# Substitutions in an antibody Fv against a Pseudomonas sulfotransferase-family protein

Our target is a sulfotransferase-family protein from Pseudomonas: MLSEKNNIIFVHIPKCGGTSVESAIWEDHEKTEENLWMGFLDKYHNKYQTGGLQHLKAIQIRQHIGRSKFDNFFKFSIVRNPFARIVSQFLYMESRPDLRDYIDMNADDSLITYLHKIQKRSHVQWEQQVSFLYDYKGNLLVDKVIQLEQINSLPEILKNNTPISIERIPRTNTNKFKYHYKDYLCTDSISMITDLYFEDFEAFGYSTSP

We start from this Fv, its heavy chain (HC) and light chain (LC) each numbered sequentially: VH: QVQLQESGPGLVAPSQSLSITCTVSGFSLDYFAVNWVRQPPGKGLEWLGMIHGIGITRYNSALKSRLSISKDNSKSQVFLKMNSLHTDDTARYYCARQKSRRSDYWGQGTTVTVSS VL: DIVLTQSPASLSASVGETVTITCRASGNIYKQLAWYQQKQGKSPQLLVYYASRLADGVPSRFSGSGSGTQYSLKINSLQPDDFGSYYCQHIDNPHQTFGGGTKLEIK

This is the structural model for those sequences.
């Protein structure tokens, strides 16, 4: 999401609680295609909803709006425990028949089977979080990265860096209260997730012990 | 060419503070974490703490109350501060780059002697 | 915090022998274990990471193995340049830990 009014860019990584952040900062009338809400870059658009404006990588946002504007805005993102994030996406596949078709996923596929299938085809929904925030030289393209598990620090960060004043981020889309992500993990899936997402564990300070 | 070099005070009095600078080259502090490790004379390695690319710091649980790690990406420097020094803090202090599951490049280390 | 128990604390061996150093973790560390060699007066040098992966330029007579809580470093055909200290390390977040070390001395 982009706000010209507040000179901010929010790099919304899928399944990292970004919807709650966007709802706290942008009013409904500000959720427009010009502000990178719902829409696609024509170059990357296909039936699997690639190139979505909501989940553009920091480098793609810079290319889209120009380097001068990008450099002058306060840029931030939310990251999440990679175990929790991938389980969240696995469960989200139930409501995404397009993505199930994309990777040939069956309704009864296990987490392990799902993890094998996502390795065959790339998609922003299961790419490593580092790919959203760094350029090809390993430079961080945003000013602040906040762990979802520490989201209560975001109001102070916004107050110190932007005109935005919010008291807290409401917890929305909290279906995880019914399912703990650890309930989906076994020795084999833990090993697979740590191999597939090892840069996220290291870059963002997450434990490989679930 | 990846390089790390520690610079410290050499001799420090007890109850004072220690400050050590790790100057790095050949890699981005935005991406790579940096570890701090010490080795008392004739003893083993002890992990002190680390700073991640995004600025998250982690500390040895036993030393956490006395440690502070920070960095200045524009100067390619990482800083270790230790308060309330004790003679047992006499050691060689290292910084090391962490790359995915390993500390692959180490500085030469700097010796700090805590003595009155 | 994970505790690493490294054994033996010291070891004497002759050139050409095979030696094994062990590292036991207080809980499952999911192969997040590295091995380092430290020669007298020098910085540690990486030998093995992720329990069994050799670092670049490390001779193939070094090998690491293990899983769960039990890990080992094996040195085949010991050379004169191999004597020194060896450390295992658990590398994770929020904490990392070194083993107590093994001093390898030539007979």
């Amino acid at each position: 999401m982009l706000s010209e009014k507040n000179n901010i860019i929010f790099v919304h990584i899928p399944k990292c609680g970004g919807t709650s952040v966007e709802s706290a900062i942008w009013e409904d009338h500000e959720k427009t295609e010009e502000n990178l809400w719902m829409g696609f870059l024509d170059k990357y658009h296909n039936k699997y909803q690639t190139g979505g404006l909501q989940h553009l990588k920091a480098i793609q946002i810079r290319q889209h709006i120009g380097r001068s504007k990008f450099d002058n805005f306060f840029k931030f993102s939310i990251v999440r425990n990679p175990f929790a994030r991938i389980v969240s996406q696995f469960l989200y596949m139930e409501s995404r028949p397009d993505l199930r078709d994309y990777i040939d996923m069956n309704a009864d596929d296990s987490l392990i089977t799902y993890l094998h299938k996502i390795q065959k085809r790339s998609h922003v929904q299961w790419e490593q979080q580092v790919s959203f925030l760094y350029d090809y030289k390993g430079n961080l393209l945003v000013d602040k990265v906040i762990q979802l598990e520490q989201i209560n620090s975001l109001p102070e960060i916004l107050k110190n860096n932007t005109p935005i004043s919010i008291e807290r981020i409401p917890r929305t889309n909290t279906n995880k209260f019914k399912y703990h992500y650890k309930d989906y993990l076994c020795t084999d899936s833990i090993s697979m997730i740590t191999d597939l997402y090892f840069e996220d564990f290291e870059a963002f300070g997450y434990s490989t012990s679930p | 060419q990846v390089q790390l070099q520690e610079s410290g005070p050499g001799l420090v009095a007890p109850s004072q503070s220690l400050s050590i600078t790790c100057t790095v080259s050949g890699f981005s502090l935005d991406y790579f974490a940096v570890n701090w490790v010490r080795q008392p004379p004739g003893k083993g390695l002890e992990w002190l703490g680390m700073i991640h690319g995004i600025g998250i710091t982690r500390y040895n649980s036993a030393l956490k109350s006395r440690l502070s790690i920070s960095k200045d990406n524009s100067k390619s420097q990482v800083f270790l501060k230790m308060n309330s020094l004790h003679t047992d803090d006499t050691a060689r202090y290292y910084c090391a780059r962490q790359k995915s599951r390993r500390s692959d490049y180490w500085g030469q280390g700097t010796t700090v002697t805590v003595s009155s | 915090d994970i505790v690493l128990t490294q054994s033996p604390a010291s070891l004497s061996a002759s050139v050409g022998e095979t030696v094994t150093i062990t590292c036991r973790a207080s809980g499952n560390i999911y192969k997040q274990l590295a091995w380092y060699q430290q020669k007298q007066g020098k910085s540690p040098q990486l030998l093995v990471y992720y329990a069994s992966r050799l670092a670049d330029g490390v001779p193939s007579r070094f090998s690491g193995s293990g899983s769960g809580t039990q890990y080992s470093l094996k040195i085949n055909s010991l050379q004169p340049d191999d004597f020194g200290s060896y450390y295992c390390q658990h590398i994770d977040n929020p904490h990392q830990t070194f083993g107590g070390g093994t001093k390898l001395e030539i007979k």

Every structure and every effect on binding here is a computed prediction, and none is measured.

## Trial 1: HC His52→Phe

We begin in CDR-H2, where HC His52 hydrogen-bonds to the backbone of target Glu202 and rests against Gly205. Predicted binding with HC His52→Phe worsens sharply.

Phenylalanine touches both target residues, but its ring cannot make that hydrogen bond, which probably explains the loss. The starting sequence remains our working design.

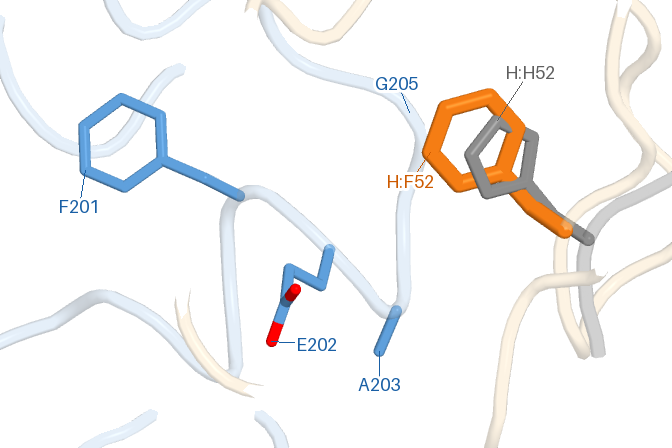
HC His52→Phe, with the old side chain gray, the new one orange, and target Phe201, Glu202, Ala203 and Gly205 blue. In every panel, a dashed line is a polar contact in that particular model; a bond that most other predictions lack is treated as absent in the text.

## Trial 2: HC Ile54→Leu and LC Asp92→Tyr

HC Ile54, in CDR-H2, lies against target Val145 and Phe204, while LC Asp92, in CDR-L3, hydrogen-bonds to target Ser207 and Thr208. The variant with leucine and tyrosine is predicted to engage the target less strongly than the working design does.

Leucine keeps both hydrophobic partners and adds a backbone hydrogen bond to target Ala203. Tyrosine leans on target Thr208 and Ser209 without aspartate's hydrogen bonds, making it the likelier culprit, though we cannot separate the two. We keep neither.

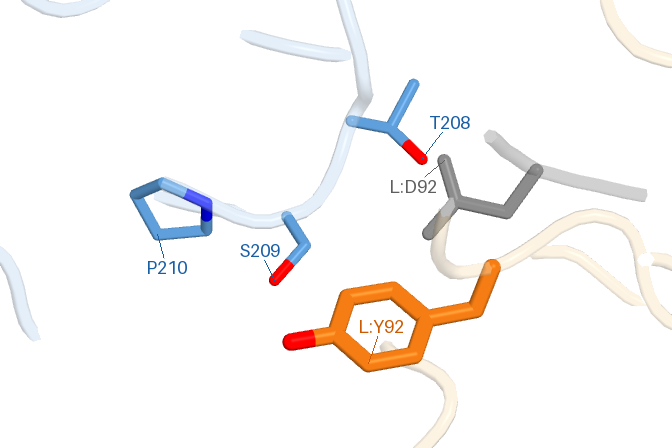
LC Asp92→Tyr beside target Thr208, Ser209 and Pro210, with the old binder laid onto the new pose.

## Trial 3: HC Ser28→Pro

In CDR-H1, HC Ser28 hydrogen-bonds to the backbone of target Gly138. As far as predicted binding goes, HC Ser28→Pro is neutral.

Proline simply sits against that glycine, and elsewhere LC Gln32 gains a hydrogen bond to target Thr208. The serine's bond seems dispensable, but with no advantage to proline, serine stays.

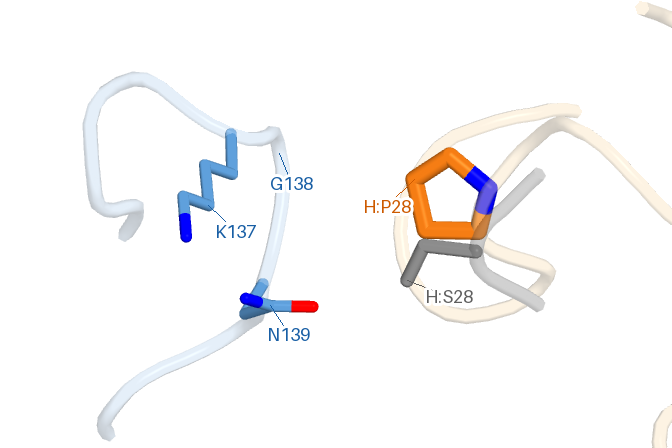
HC Ser28→Pro near target Lys137, Gly138 and Asn139.

## Trial 4: HC Tyr31→Lys

Along the same loop, HC Tyr31 contacts target Tyr134 and Gly138 and hydrogen-bonds to Glu199. According to the structural model, HC Tyr31→Lys leaves binding essentially unaffected.

Lysine keeps the first two contacts and forms a salt bridge with the glutamate. A long carbon chain with a charged tip can apparently stand in for the ring and its hydroxyl. We retain tyrosine.

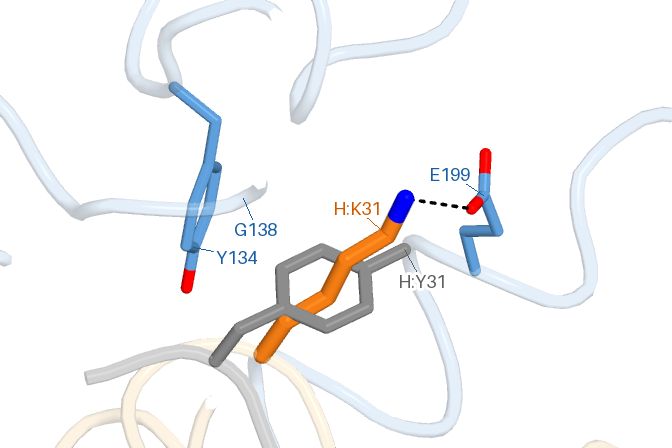
HC Tyr31→Lys among target Tyr134, Gly138 and Glu199.

## Trial 5: HC Tyr31→Leu and HC Ser100→Gly

Now that tyrosine becomes leucine, and glycine replaces HC Ser100, a CDR-H3 residue that touches target Phe198 and bonds through its backbone to Glu202. Our summary for the pair is a predicted setback.

Leucine meets target Val130 and Tyr134 but offers Glu199 no polar partner. Glycine preserves the backbone bond but loses target Phe198. Either loss could matter, and both substitutions are dropped.

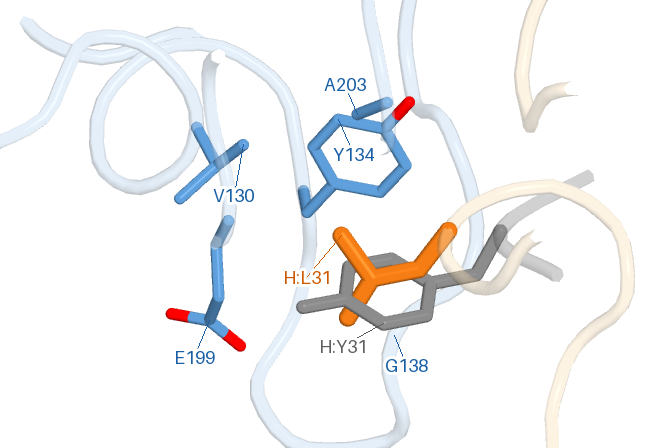
HC Tyr31→Leu with target Val130, Tyr134, Gly138 and Glu199.

## Trial 6: LC Gln32→Asn

Over in CDR-L1, LC Gln32 only grazes target Thr208. The computed verdict on LC Gln32→Asn is improved binding.

Asparagine hydrogen-bonds to that threonine, although HC Arg101 loses a bond to the backbone of target Thr194. The side chain is one carbon shorter, which plausibly positions the same amide group better. LC Asn32 joins the working design.

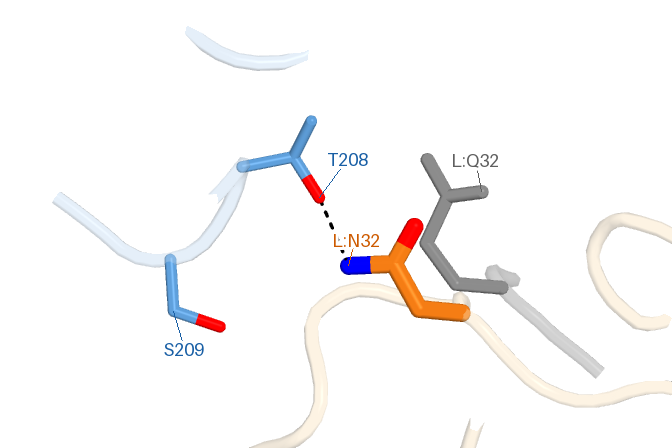
LC Gln32→Asn beside target Thr208 and Ser209.

## Trial 7: HC Asp30→Met and LC Asp92→Tyr

HC Asp30, in CDR-H1, touches target Asn139 and Leu140, bonding to the latter's backbone and, through its own backbone, to Tyr134. LC Asp92 now hydrogen-bonds to target Ser207, Thr208 and Ser209. With methionine and tyrosine in their places, predicted binding worsens greatly.

The model cannot place this variant reliably, so we have no new contacts to read. Trading two small hydrogen-bond acceptors for bulky groups may disturb both sites. Neither goes forward.

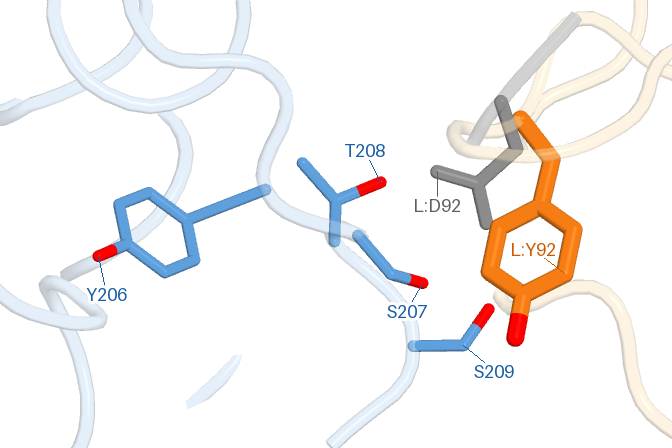
LC Asp92→Tyr near target Tyr206, Ser207, Thr208 and Ser209, with the variant laid onto the earlier design's pose.

## Trial 8: HC Asp30→Ser and LC Asn32→Gln

Here HC Asp30, beside target Asn139 and Leu140, becomes serine, while LC Asn32, bonded to target Thr208, returns to glutamine. This variant is predicted to engage the target far less strongly than the working design does.

Serine keeps the hydrogen bonds to target Tyr134 and Leu140 but loses aspartate's packing. Glutamine touches the threonine without bonding. Undoing the earlier gain probably costs something, and the lost packing may add to it. We take neither.

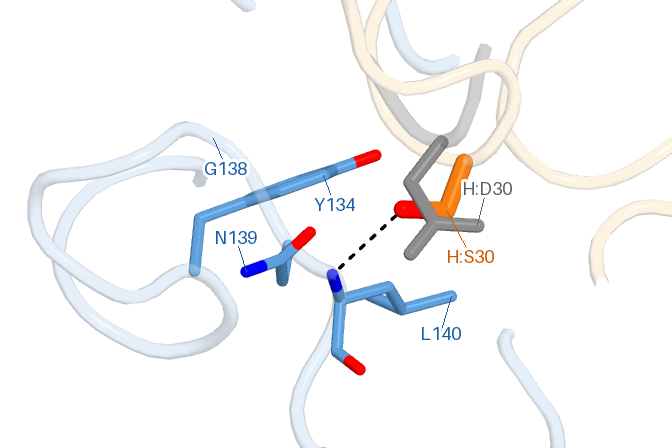
HC Asp30→Ser with target Tyr134, Gly138, Asn139 and Leu140.

## Trial 9: HC His52→Phe

We revisit HC His52 with LC Asn32 in place. It still bonds to the backbone of target Glu202 and touches Gly205. For predicted binding, HC His52→Phe is detrimental.

Phenylalanine now contacts only the glycine, while HC Arg101 regains its bond to target Thr194. Losses in both backgrounds suggest that histidine's polar ring nitrogen matters, so histidine stays.

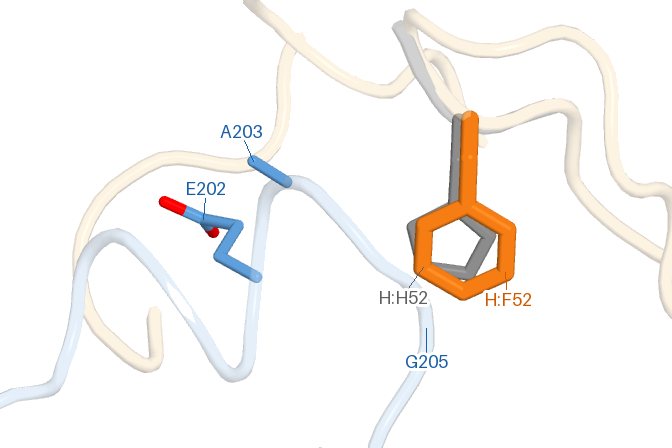
HC His52→Phe beside target Glu202, Ala203 and Gly205.

## Trial 10: LC Tyr30→Phe

LC Tyr30, in CDR-L1, lies across target Ile190, Ser209 and Pro210. According to the model, LC Tyr30→Phe leaves binding about where it is.

Phenylalanine keeps the serine and proline contacts and lets go of the isoleucine. The ring, then, seems to do most of the work, with little owed to the hydroxyl. The working design keeps tyrosine.

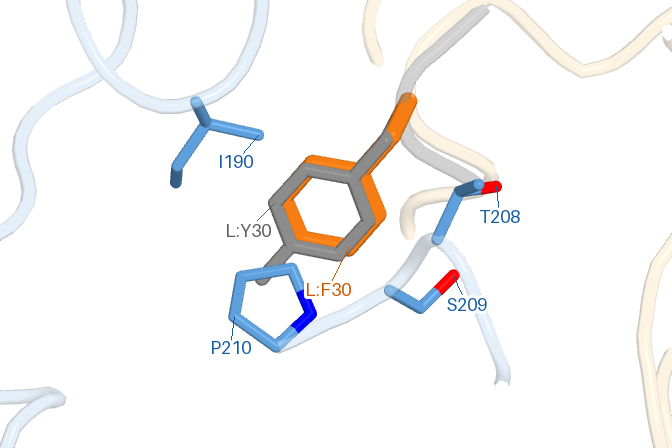
LC Tyr30→Phe near target Ile190, Thr208, Ser209 and Pro210.

## Trial 11: HC Ser28→Pro and HC Arg101→Pro

HC Ser28 bonds to target Gly138, while HC Arg101, in CDR-H3, touches target Thr194 and forms a salt bridge with Asp195. In sum, proline at both positions is a predicted setback.

HC Pro28 rests on the glycine, but HC Pro101 makes no lasting contact, and target Phe198 changes partners from HC Ser100 to HC Lys99. Since HC Ser28→Pro alone is neutral in the starting design, suspicion falls on the lost salt bridge or a reshaped CDR-H3. We discard both.

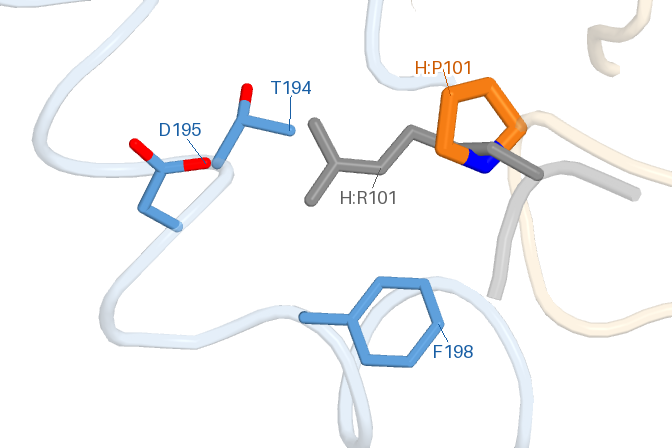
HC Arg101→Pro with target Thr194, Asp195 and Phe198.

## Trial 12: HC Ile54→Asp and HC Arg101→His

Aspartate replaces HC Ile54, the partner of target Val145 and Phe204, and histidine replaces HC Arg101, the partner of target Thr194 and Asp195. The computed verdict is much worse binding.

No trustworthy arrangement of the complex emerges, so we can only reason from chemistry. Aspartate would put a charge against a hydrophobic patch, and histidine, shorter and mostly uncharged, would struggle to maintain the salt bridge. The working design stands.

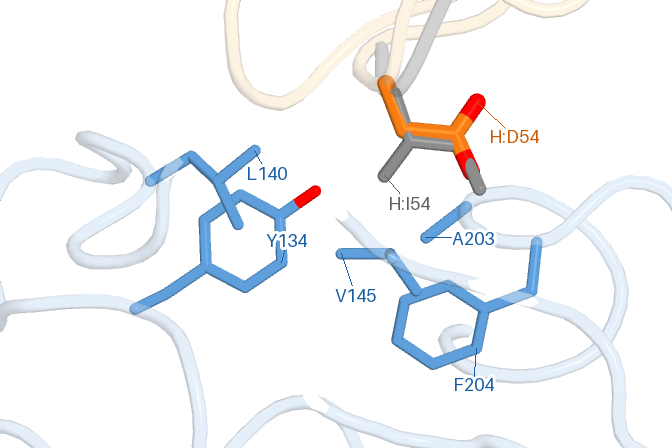
HC Ile54→Asp near target Leu140, Val145, Ala203 and Phe204, with the variant laid onto the earlier design's pose.

## Trial 13: HC Gln98→Arg

HC Gln98, in CDR-H3, touches and hydrogen-bonds to target Glu202. Modelled binding with HC Gln98→Arg worsens sharply.

Arginine does form a salt bridge with the glutamate, but HC Arg58 loses its bond to the backbone of target Gly205. Perhaps the larger side chain unsettles its surroundings, though the contacts hardly explain so large a drop. We keep glutamine.

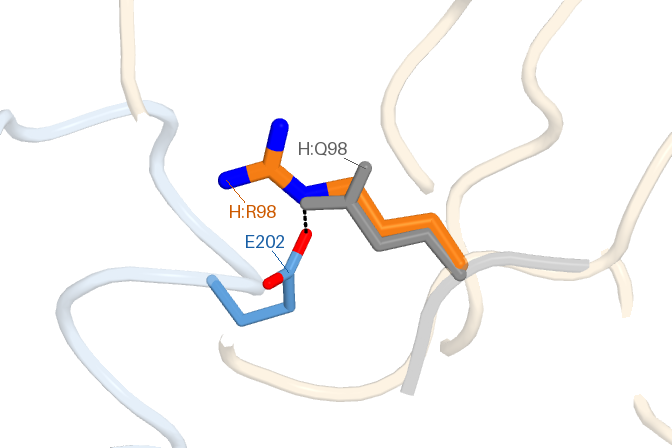
HC Gln98→Arg beside target Glu202.

## Trial 14: HC Phe32→Leu and LC Pro94→Glu

Neither HC Phe32, in CDR-H1, nor LC Pro94, in CDR-L3, touches the target consistently. The variant with leucine and glutamate is predicted to engage the target more strongly than the working design does.

Leucine still makes no lasting contact, while glutamate rests against target Ser207. Next door, LC Asn93 gains a bond to the backbone of target Phe201 and contact with Glu202. Meanwhile, HC Gln98 loses its hydrogen bond to target Glu202, and LC Asp92 its bond to target Ser209. Removing proline may let CDR-L3 settle better, but we cannot credit either substitution alone. Both enter the working design.

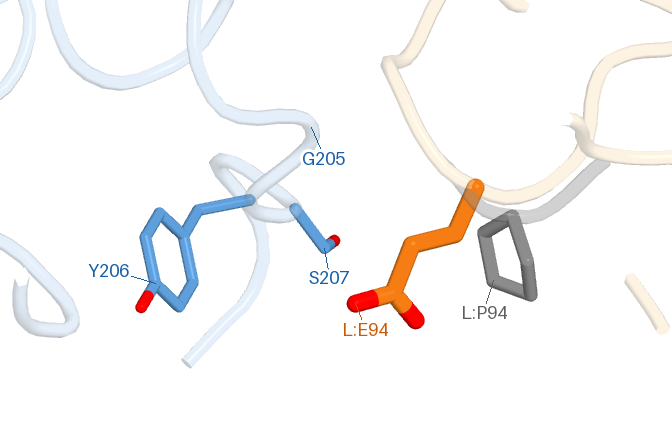
LC Pro94→Glu near target Gly205, Tyr206 and Ser207.

## Trial 15: LC Arg53→Lys and LC Asn93→Asp

LC Arg53, in CDR-L2, forms a salt bridge with target Asp195. LC Asn93 bonds to the backbones of target Phe201 and Tyr206 and touches Glu202 and Gly205. As far as predicted binding goes, changing them to lysine and aspartate is strongly detrimental.

Lysine keeps the charge but loses the contact. Aspartate loses both hydrogen bonds and brings a negative charge close to target Glu202. Shorter reach and repulsion may both contribute, however conservative these substitutions look. Neither is kept.

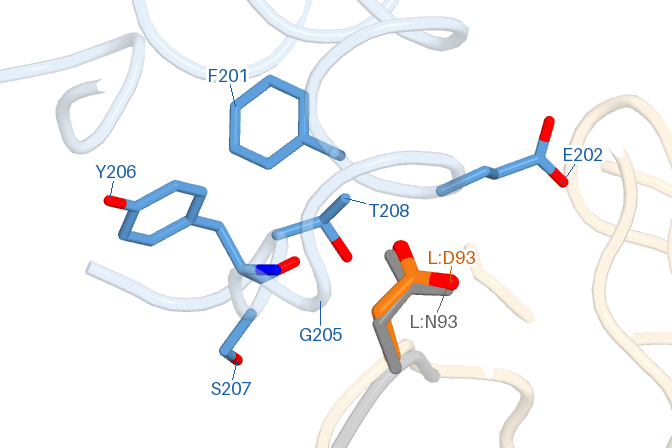
LC Asn93→Asp among target Phe201, Glu202, Gly205 and Tyr206.

## The design with HC Phe32→Leu, LC Gln32→Asn and LC Pro94→Glu

Our best design carries these three substitutions, has a confidently modelled interface, and is predicted to bind far better than the start: VH: QVQLQESGPGLVAPSQSLSITCTVSGFSLDYLAVNWVRQPPGKGLEWLGMIHGIGITRYNSALKSRLSISKDNSKSQVFLKMNSLHTDDTARYYCARQKSRRSDYWGQGTTVTVSS VL: DIVLTQSPASLSASVGETVTITCRASGNIYKNLAWYQQKQGKSPQLLVYYASRLADGVPSRFSGSGSGTQYSLKINSLQPDDFGSYYCQHIDNEHQTFGGGTKLEIK

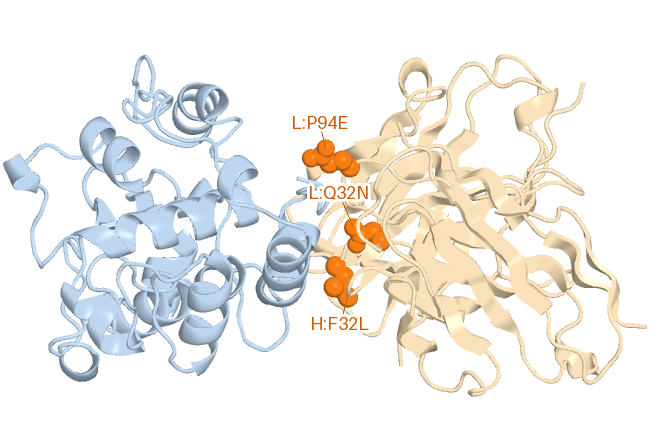
The whole final complex, with the target pale blue, the binder pale orange, and side chains that differ from the start as orange spheres.

So what does this target want? Along its stretch from Phe201 to Thr208, the predictions favor well-placed hydrogen-bonding groups. HC His52, HC Arg58 and LC Asn93 meet the target's backbone, while LC Asn32 and LC Asp92 meet its hydroxyls. Single substitutions support HC His52 and LC Asn32 most directly, and HC Leu32 and LC Glu94 are favored as a pair.

Around that stretch, on evidence from paired substitutions, the predictions favor a hydrophobic residue such as HC Ile54 against target Val145 and Phe204, HC Asp30 beside target Leu140, and the long positive side chains of HC Arg101 and LC Arg53 at target Asp195. There is latitude elsewhere: HC Ser28 tolerates proline, HC Tyr31 lysine, and LC Tyr30 phenylalanine.

The predictions argue against replacing the central polar groups with bulky aromatic rings, and against putting an acid on the hydrophobic patch or beside target Glu202. They also warn against trusting a new salt bridge alone, since HC Lys31 makes one with no predicted gain, and HC Arg98 makes one with a large predicted loss.